Improving an antibody Fv against an HTH cro/C1-type domain protein

The target is an HTH cro/C1-type domain-containing protein from Rhizobiaceae.

Target sequence: MTYMVYIDQYGQLEIMGQGARETILTPALCRAARGLLDWTQTDLAEKAAVSRSTIRDYEGRHHDIHRATEAQLRLAFEEGGVKFVEIEGTGTGLCLPTA

Starting Fv, numbered sequentially along each chain: VH: QVQLQQSGAELVKPGASVKLSCKASGYTLIDSLIYWVKQRPGQGLEWIGEIYFRFGVANFNEKFKSKATLTVDKSSSTAYMQLSSLTSEDSAVYYCTRRIPRGYWGQGTLVTVSA VL: DIQMTQSPASLSVSVGETVTITCRASENVSFYLAWYQQKQGKSPQLLVYAAEVLADGVPSRFSGSGSGTQYSLKINSLQSEDFGSYYCQHFYPGSSTFGGGTKLEIK

Folding the sequences together gives this model.
Amino acid sequence: MTYMVYIDQYGQLEIMGQGARETILTPALCRAARGLLDWTQTDLAEKAAVSRSTIRDYEGRHHDIHRATEAQLRLAFEEGGVKFVEIEGTGTGLCLPTA
Amino acid sequence: QVQLQQSGAELVKPGASVKLSCKASGYTLIDSLIYWVKQRPGQGLEWIGEIYFRFGVANFNEKFKSKATLTVDKSSSTAYMQLSSLTSEDSAVYYCTRRIPRGYWGQGTLVTVSA
Amino acid sequence: DIQMTQSPASLSVSVGETVTITCRASENVSFYLAWYQQKQGKSPQLLVYAAEVLADGVPSRFSGSGSGTQYSLKINSLQSEDFGSYYCQHFYPGSSTFGGGTKLEIK
Repeated sequence: MTYMVYIDQYGQLEIMGQGARETILTPALCRAARGLLDWTQTDLAEKAAVSRSTIRDYEGRHHDIHRATEAQLRLAFEEGGVKFVEIEGTGTGLCLPTA
Repeated sequence: QVQLQQSGAELVKPGASVKLSCKASGYTLIDSLIYWVKQRPGQGLEWIGEIYFRFGVANFNEKFKSKATLTVDKSSSTAYMQLSSLTSEDSAVYYCTRRIPRGYWGQGTLVTVSA
Repeated sequence: DIQMTQSPASLSVSVGETVTITCRASENVSFYLAWYQQKQGKSPQLLVYAAEVLADGVPSRFSGSGSGTQYSLKINSLQSEDFGSYYCQHFYPGSSTFGGGTKLEIK
């Protein structure tokens, strides 16, 4: 799930919407999301039901993964608490839930 | 091996509250999103809400926001759902589940609200 | 907010036939879709997630497909143990809706 946000006339982040956008996970975002959750590649593999070698090769290289595989990785991160935020005019950010 | 063990059936009066539990065994829930589902007799499934076990942060279906409260106890690997101001419409089986990658479901807790 | 329209509501078929159940979402759910089987008197069981990924232990006669707003569950060569109810679900953290269900009866 991806939140679409913009910065309003008062300098505050406002939600444009949320939903299942075709947000592209990248090797860098994958490493960052793992870092936020303190997960190893092995941890992610178990939680996403994706082989560790697939994750290693993806994170170490710029190459496409199947859309279903990308969804498995994103779902695992989202189940762990990572939120993907698309900021209009900026790019994709990551955050964790707060109490 | 891995099970979500839910608390036993409840028979309660209208207006009361009930607190249901969902305990993991053979697995830790720390990195899990636990969600709760309602099913009235002969009816379909309704999503009530979810809680991030690690953070204790919950999200709810708007229909259930004033009805349900979700909490976790990390030390006992247990998630809880409290239902308040019970009416006959709340009589249902309630499931807890961890959706991915293995769809582990609790066995369900029957709540019967009867005068 | 996303509505899930599941069809058919019920279906009576013979063992050995191929069955297709469909779900239509009111907006793009981009593979955030799961399918569940529930046998009478039991908890639901995950069949498919991410629209097309079979859960562990699910027989290969089950398959999920679709994209965008339209998704299907296909059961090839129906077995007697496949009768029960089937549900689709879109699922994001913070938002989820089940379809209305399909009751599969063996004729």

All structures and effects described here are computed, by comparing predicted complexes, and none is measured.

1. Against the starting baseline, VH R99Y + VL Y92I is predicted to win on binding. VH Arg99 formed a salt bridge with target Glu79. The tyrosine instead lies against target Leu75, Glu78 and Glu79 and hydrogen-bonds to Glu78, while VH Arg98 takes over the bridge in a shifted pose. This division of labour may outweigh the contacts lost at VL position 92. Both substitutions are kept.

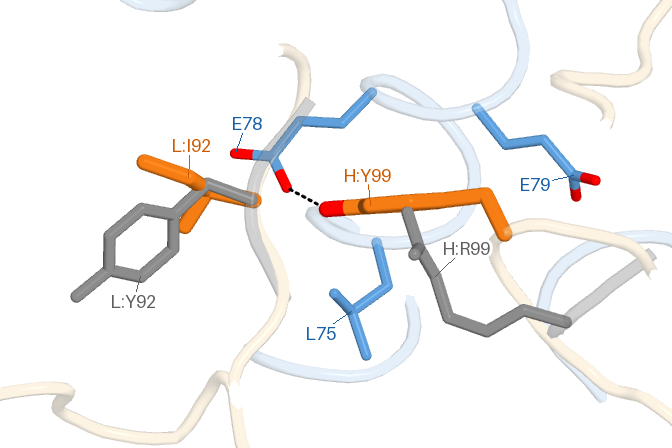
VH R99Y + VL Y92I, with old side chains gray, new ones orange, and target Leu75, Glu78 and Glu79 blue. Only one of the repeated predictions is pictured each time, with dashes for its possible hydrogen bonds; a bond that most other predictions lack is treated as absent in the text.

2. According to the prediction, VH S32N + P101I makes the binder worse at holding the target. VH Ile101 reaches target Ala48, Leu75 and Ala76, where proline had no steady contact, and VH Asn32 stays peripheral. However, the binder moves and VH Arg98 loses its salt bridge, which may cost more than the nonpolar packing returns.

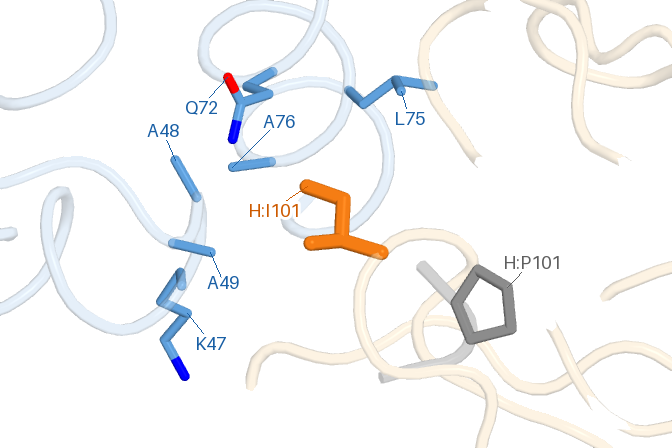
VH P101I near target Ala48, Leu75 and Ala76.

3. Once VH I30R + S32N + P101I is introduced, the Fv is expected to bind more tightly. VH Ile101 gains target Ala48, Gln72 and Leu75, and this time the VH Arg98 bridge survives and VH Arg54 hydrogen-bonds to the backbone of target Leu37. Only I30R separates this mutant from the last, yet neither residue there steadily touches the target, so its effect is presumably indirect. All three substitutions join the baseline.

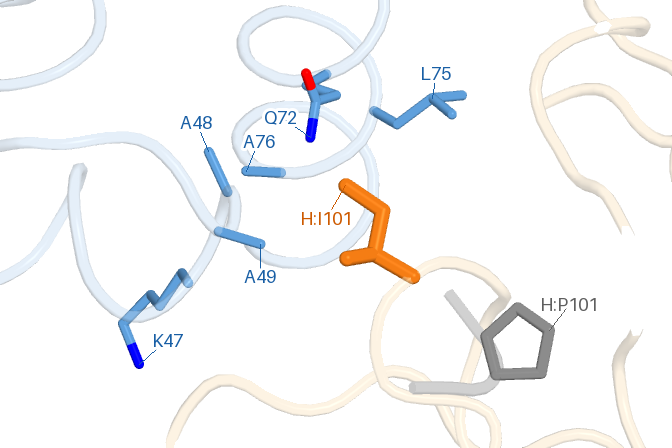
VH P101I near target Ala48, Gln72 and Leu75.

4. Against the baseline, VH D31E + VL P93L is predicted to lose heavily on binding. The longer acid keeps the hydrogen bond to target Trp39 and the salt bridge to Lys47, but no longer nestles against them. VL Leu93 only grazes target Glu78, where proline rested. The pose shifts and the VH Arg98 bridge breaks, suggesting a poorer overall fit.

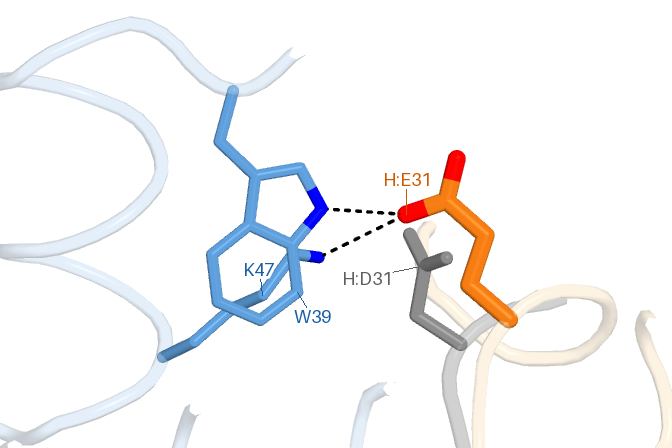
VH D31E beside target Trp39 and Lys47.

5. According to the prediction, VH R54L + I101L makes the binder much worse at holding the target. A leucine side chain cannot replace arginine's hydrogen bond to the target Leu37 backbone, and VH Leu101 trades target Ala48 and Gln72 for Ala76. As the binder moves, VH Asp31 also leaves target Trp39. Either substitution could be responsible.

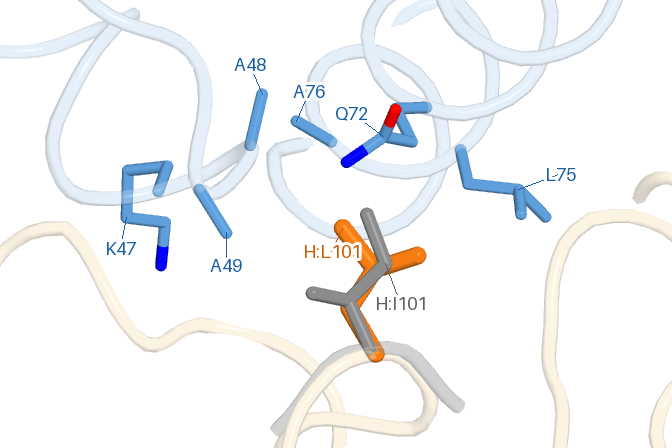
VH I101L among target Ala48, Gln72, Leu75 and Ala76.

6. Once VH L33I + Y99R is introduced, modelled binding weakens. VH Ile33 lacks leucine's backbone hydrogen bond to target Glu79. VH Arg99 abandons the tyrosine's place on target Leu75 and Glu79 to pair with Glu46, which brings it close to the like-charged Lys47. The VH Arg98 bridge also goes, so a looser hold on target Glu79 is a plausible cause.

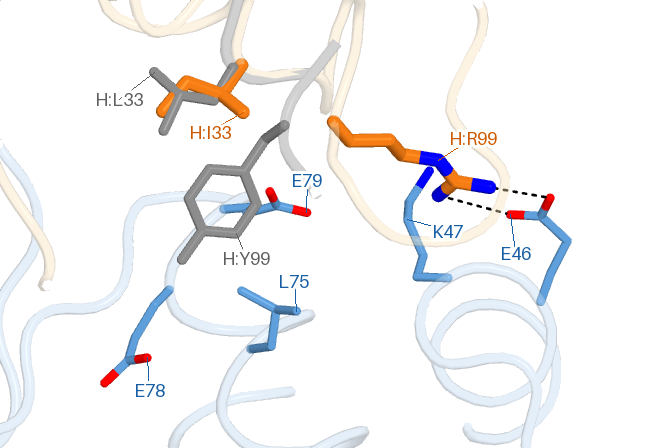
VH L33I + Y99R with target Glu46, Lys47, Leu75 and Glu79.

7. Against the baseline, VH I100P + R102Y comes out ahead in predicted binding. VH Tyr102 preserves arginine's hydrogen bond to the target Glu46 backbone and its contact with Ala49, and adds packing against Glu46. VH Pro100, like isoleucine, only brushes target Leu75, though it may stiffen the loop. Their contributions cannot be separated, and both are carried forward.

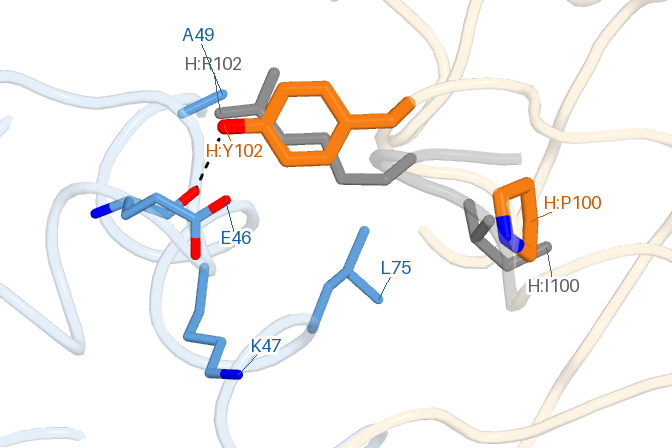
VH I100P + R102Y with target Glu46, Ala49 and Leu75.

8. According to the prediction, VH D31E + N32Q loosens the binder's hold. Each side chain grows by one methylene. VH Gln32 remains marginal, while VH Glu31 keeps the hydrogen bond to target Trp39 but loses the packing there and the salt bridge to Lys47. The shorter aspartate seems to fit this site better.

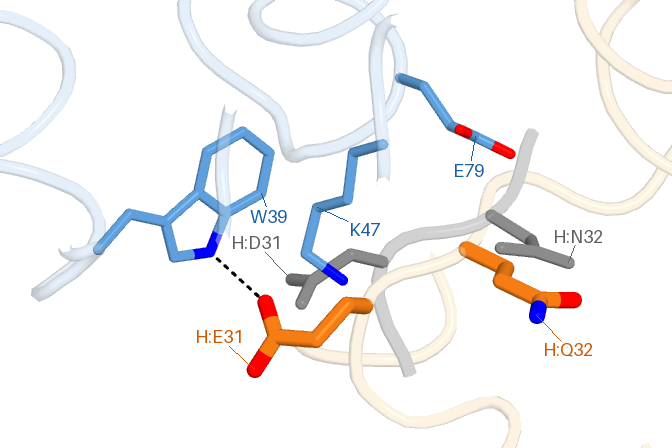
VH D31E + N32Q with target Trp39, Lys47 and Glu79.

9. With VH Y52P + VL G94P in place, the Fv is expected to be a weaker binder. VH Tyr52 lay against target Glu79 and Gly81; proline reaches neither, and nearby VH Val57 slips off target Pro97 and Ala99. The faint new contacts of VL Pro94 with target Met1 and Gln18 apparently do not compensate.

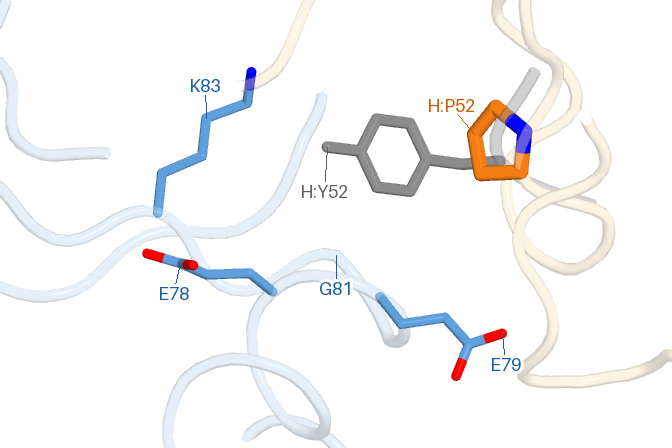
VH Y52P near target Glu79 and Gly81.

10. Against the baseline, VH V57L + Y99F + I101P falls far behind in predicted binding. The original residues covered target Pro97 to Ala99, as well as Leu75, Ala76 and Glu79. The mutant cannot be placed reliably on the target, so there are no new contacts to explain the loss.

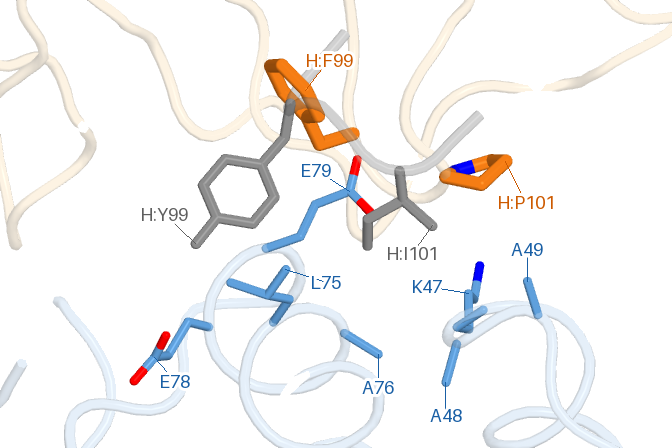
VH Y99F + I101P laid onto the baseline pose, near target Leu75, Ala76 and Glu79.

11. According to the prediction, VH D31S + VL Y32W + VL I92T makes the binder far worse at holding the target. Serine gives up aspartate's bonds to target Trp39 and Lys47. Tryptophan keeps tyrosine's hydrogen bond to target Glu78 but not that to Arg74, and leaves Leu75. VL position 92 stays out of contact, so the other two substitutions are the likelier causes.

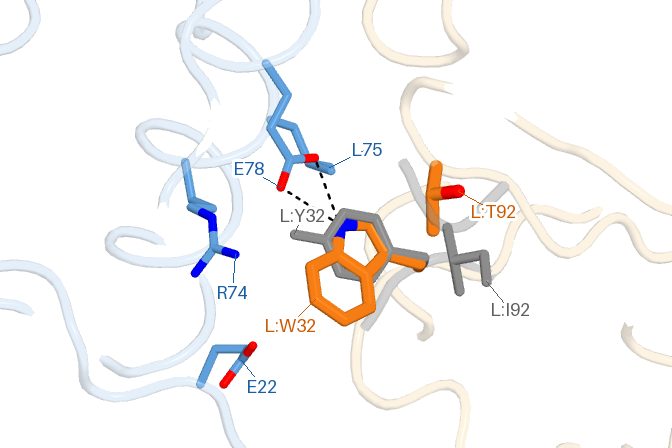
VL Y32W + I92T with target Arg74, Leu75 and Glu78.

12. Once VH Y102D + VL S30T is introduced, computed binding becomes much weaker. Aspartate loses the tyrosine's hold on target Glu46 and Ala49, perhaps because it is short and shares the glutamate's charge. VL position 30 merely skims the target before and after.

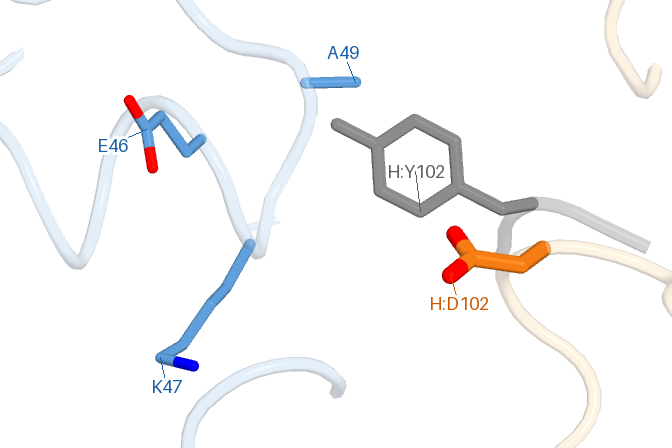
VH Y102D near target Glu46, Lys47 and Ala49.

13. Against the baseline, VH D31S + VH R54K + VL I92L is predicted to lose by a wide margin. VH Ser31 hydrogen-bonds to target Glu79 instead of engaging Trp39 and Lys47. VH Lys54, although still positive, loses target Leu37, and VL position 92 remains unengaged. VH Arg30 gains a salt bridge to target Glu46, apparently too little to offset these losses and the broken VH Arg98 bridge.

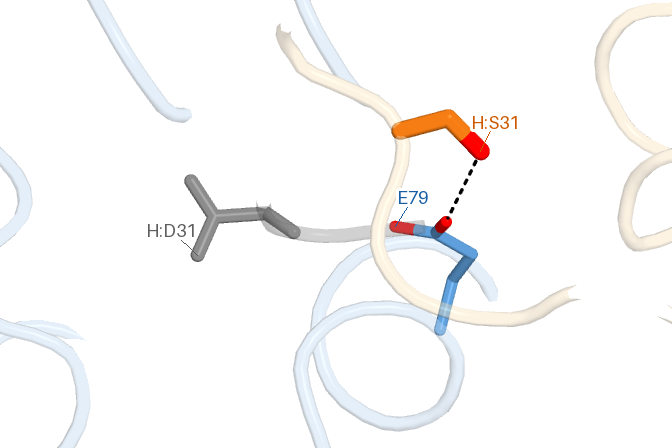
VH D31S beside target Glu79.

14. According to the prediction, VH L33I + Y99R also weakens the hold of the present baseline. This time VH Ile33 keeps the backbone hydrogen bond, and VH Arg99 pairs with target Glu78. As in mutant 6, tyrosine's packing against target Leu75 and Glu79 disappears, suggesting that the ring is worth more here than a salt bridge.

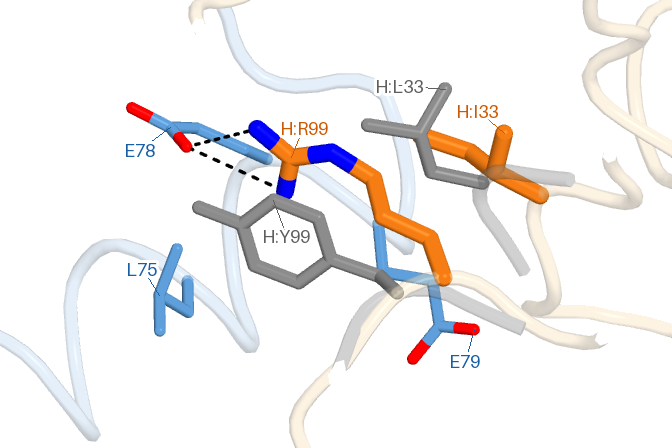
VH L33I + Y99R with target Leu75, Glu78 and Glu79.

15. Once VL Y32V + E52W is introduced, the Fv is expected to bind far more weakly. Valine cannot reproduce tyrosine's hydrogen bonds to target Arg74 and Glu78, and tryptophan adds bulk where glutamate met target Ala68. No dependable model of the complex emerges, so these explanations remain conjecture.

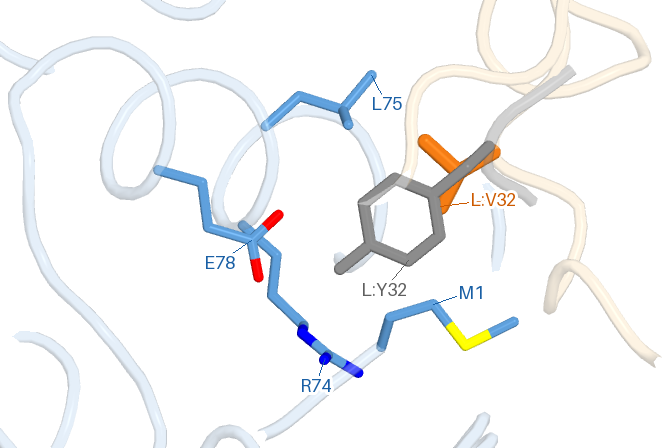
VL Y32V laid onto the baseline pose, near target Arg74, Leu75 and Glu78.

16. Against the baseline, VL F31I + Y32W suffers a large predicted loss. VL Phe31 covered target Ala71, Arg74 and Leu75, whereas isoleucine only grazes Ile24. In the shifted pose VL Trp32 takes over that surface but makes neither of tyrosine's hydrogen bonds. One large aromatic residue seems a poor replacement for the original pair.

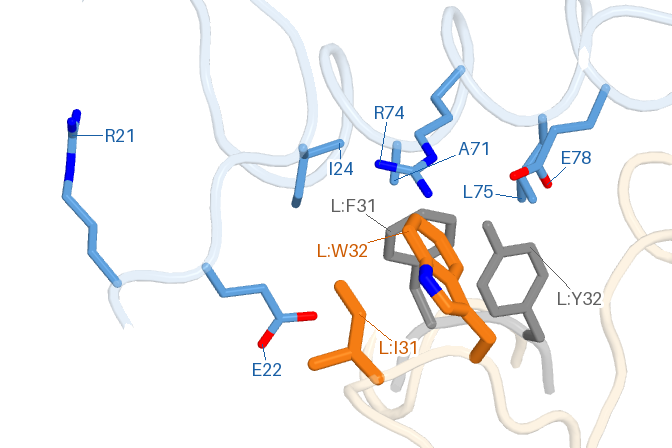
VL F31I + Y32W with target Ile24, Ala71, Arg74, Leu75 and Glu78.

17. According to the prediction, VH Y52N + VL Y32M leaves the binder much less able to hold the target. VH Asn52 replaces ring packing with hydrogen bonds to the backbone of target Glu79 and Gly80. VL Met32 lies on target Ala71, Arg74 and Leu75 without tyrosine's hydrogen bonds, and VL Phe31 loses much of its contact. The new interactions apparently cannot stand in for the two tyrosines.

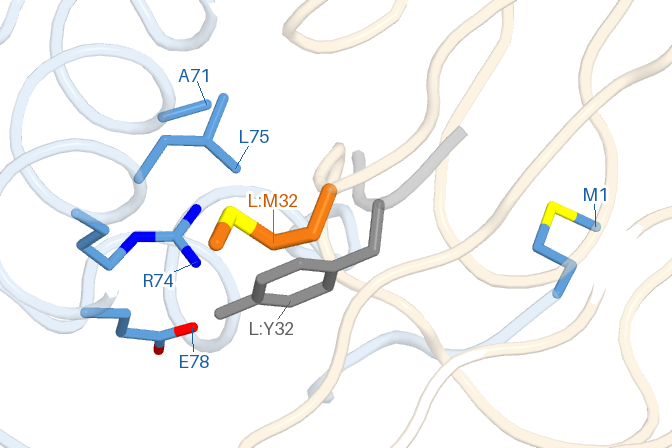
VL Y32M with target Ala71, Arg74, Leu75 and Glu78.

The best design is mutant 7, which is predicted to bind far better than the starting Fv. It carries VH I30R + S32N + R99Y + I100P + P101I + R102Y and VL Y92I.

Final sequence: VH: QVQLQQSGAELVKPGASVKLSCKASGYTLRDNLIYWVKQRPGQGLEWIGEIYFRFGVANFNEKFKSKATLTVDKSSSTAYMQLSSLTSEDSAVYYCTRYPIYGYWGQGTLVTVSA VL: DIQMTQSPASLSVSVGETVTITCRASENVSFYLAWYQQKQGKSPQLLVYAAEVLADGVPSRFSGSGSGTQYSLKINSLQSEDFGSYYCQHFIPGSSTFGGGTKLEIK

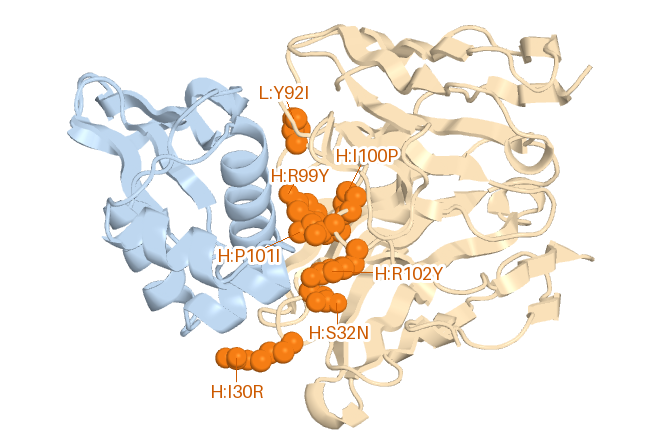
The final complex, with the target pale blue, the binder pale orange and the substituted side chains as orange spheres.

The predictions favor a binder that surrounds the target helix bearing Arg74, Leu75, Glu78 and Glu79. Target Leu75 takes aromatic and nonpolar partners: VH Tyr99 and Ile101, and VL Phe31, Tyr32, Tyr49 and Phe91. Target Glu79 takes a positive charge from VH Arg98, a backbone hydrogen bond from VH Leu33, and packing from VH Tyr52 and Tyr99. VL position 32 is best served by tyrosine, which hydrogen-bonds to both target Arg74 and Glu78.

Around this core, the models favor a short acid at VH 31 for target Trp39 and Lys47, arginine at VH 54 for the target Leu37 backbone, and tyrosine at VH 102 for target Glu46 and Ala49. Nonpolar VH Phe55 and Val57 cover the target's C-terminal end, and VH Arg30 appears to help without steady contact.

The predictions disfavor lengthening or neutralizing VH Asp31, putting arginine at VH 99 or aspartate at VH 102, and replacing VH Tyr52, VH Arg54 or VL Tyr32. Because these substitutions all come in combinations, the advice is firmest where different mutants agree, as at VH 31 and VL 32.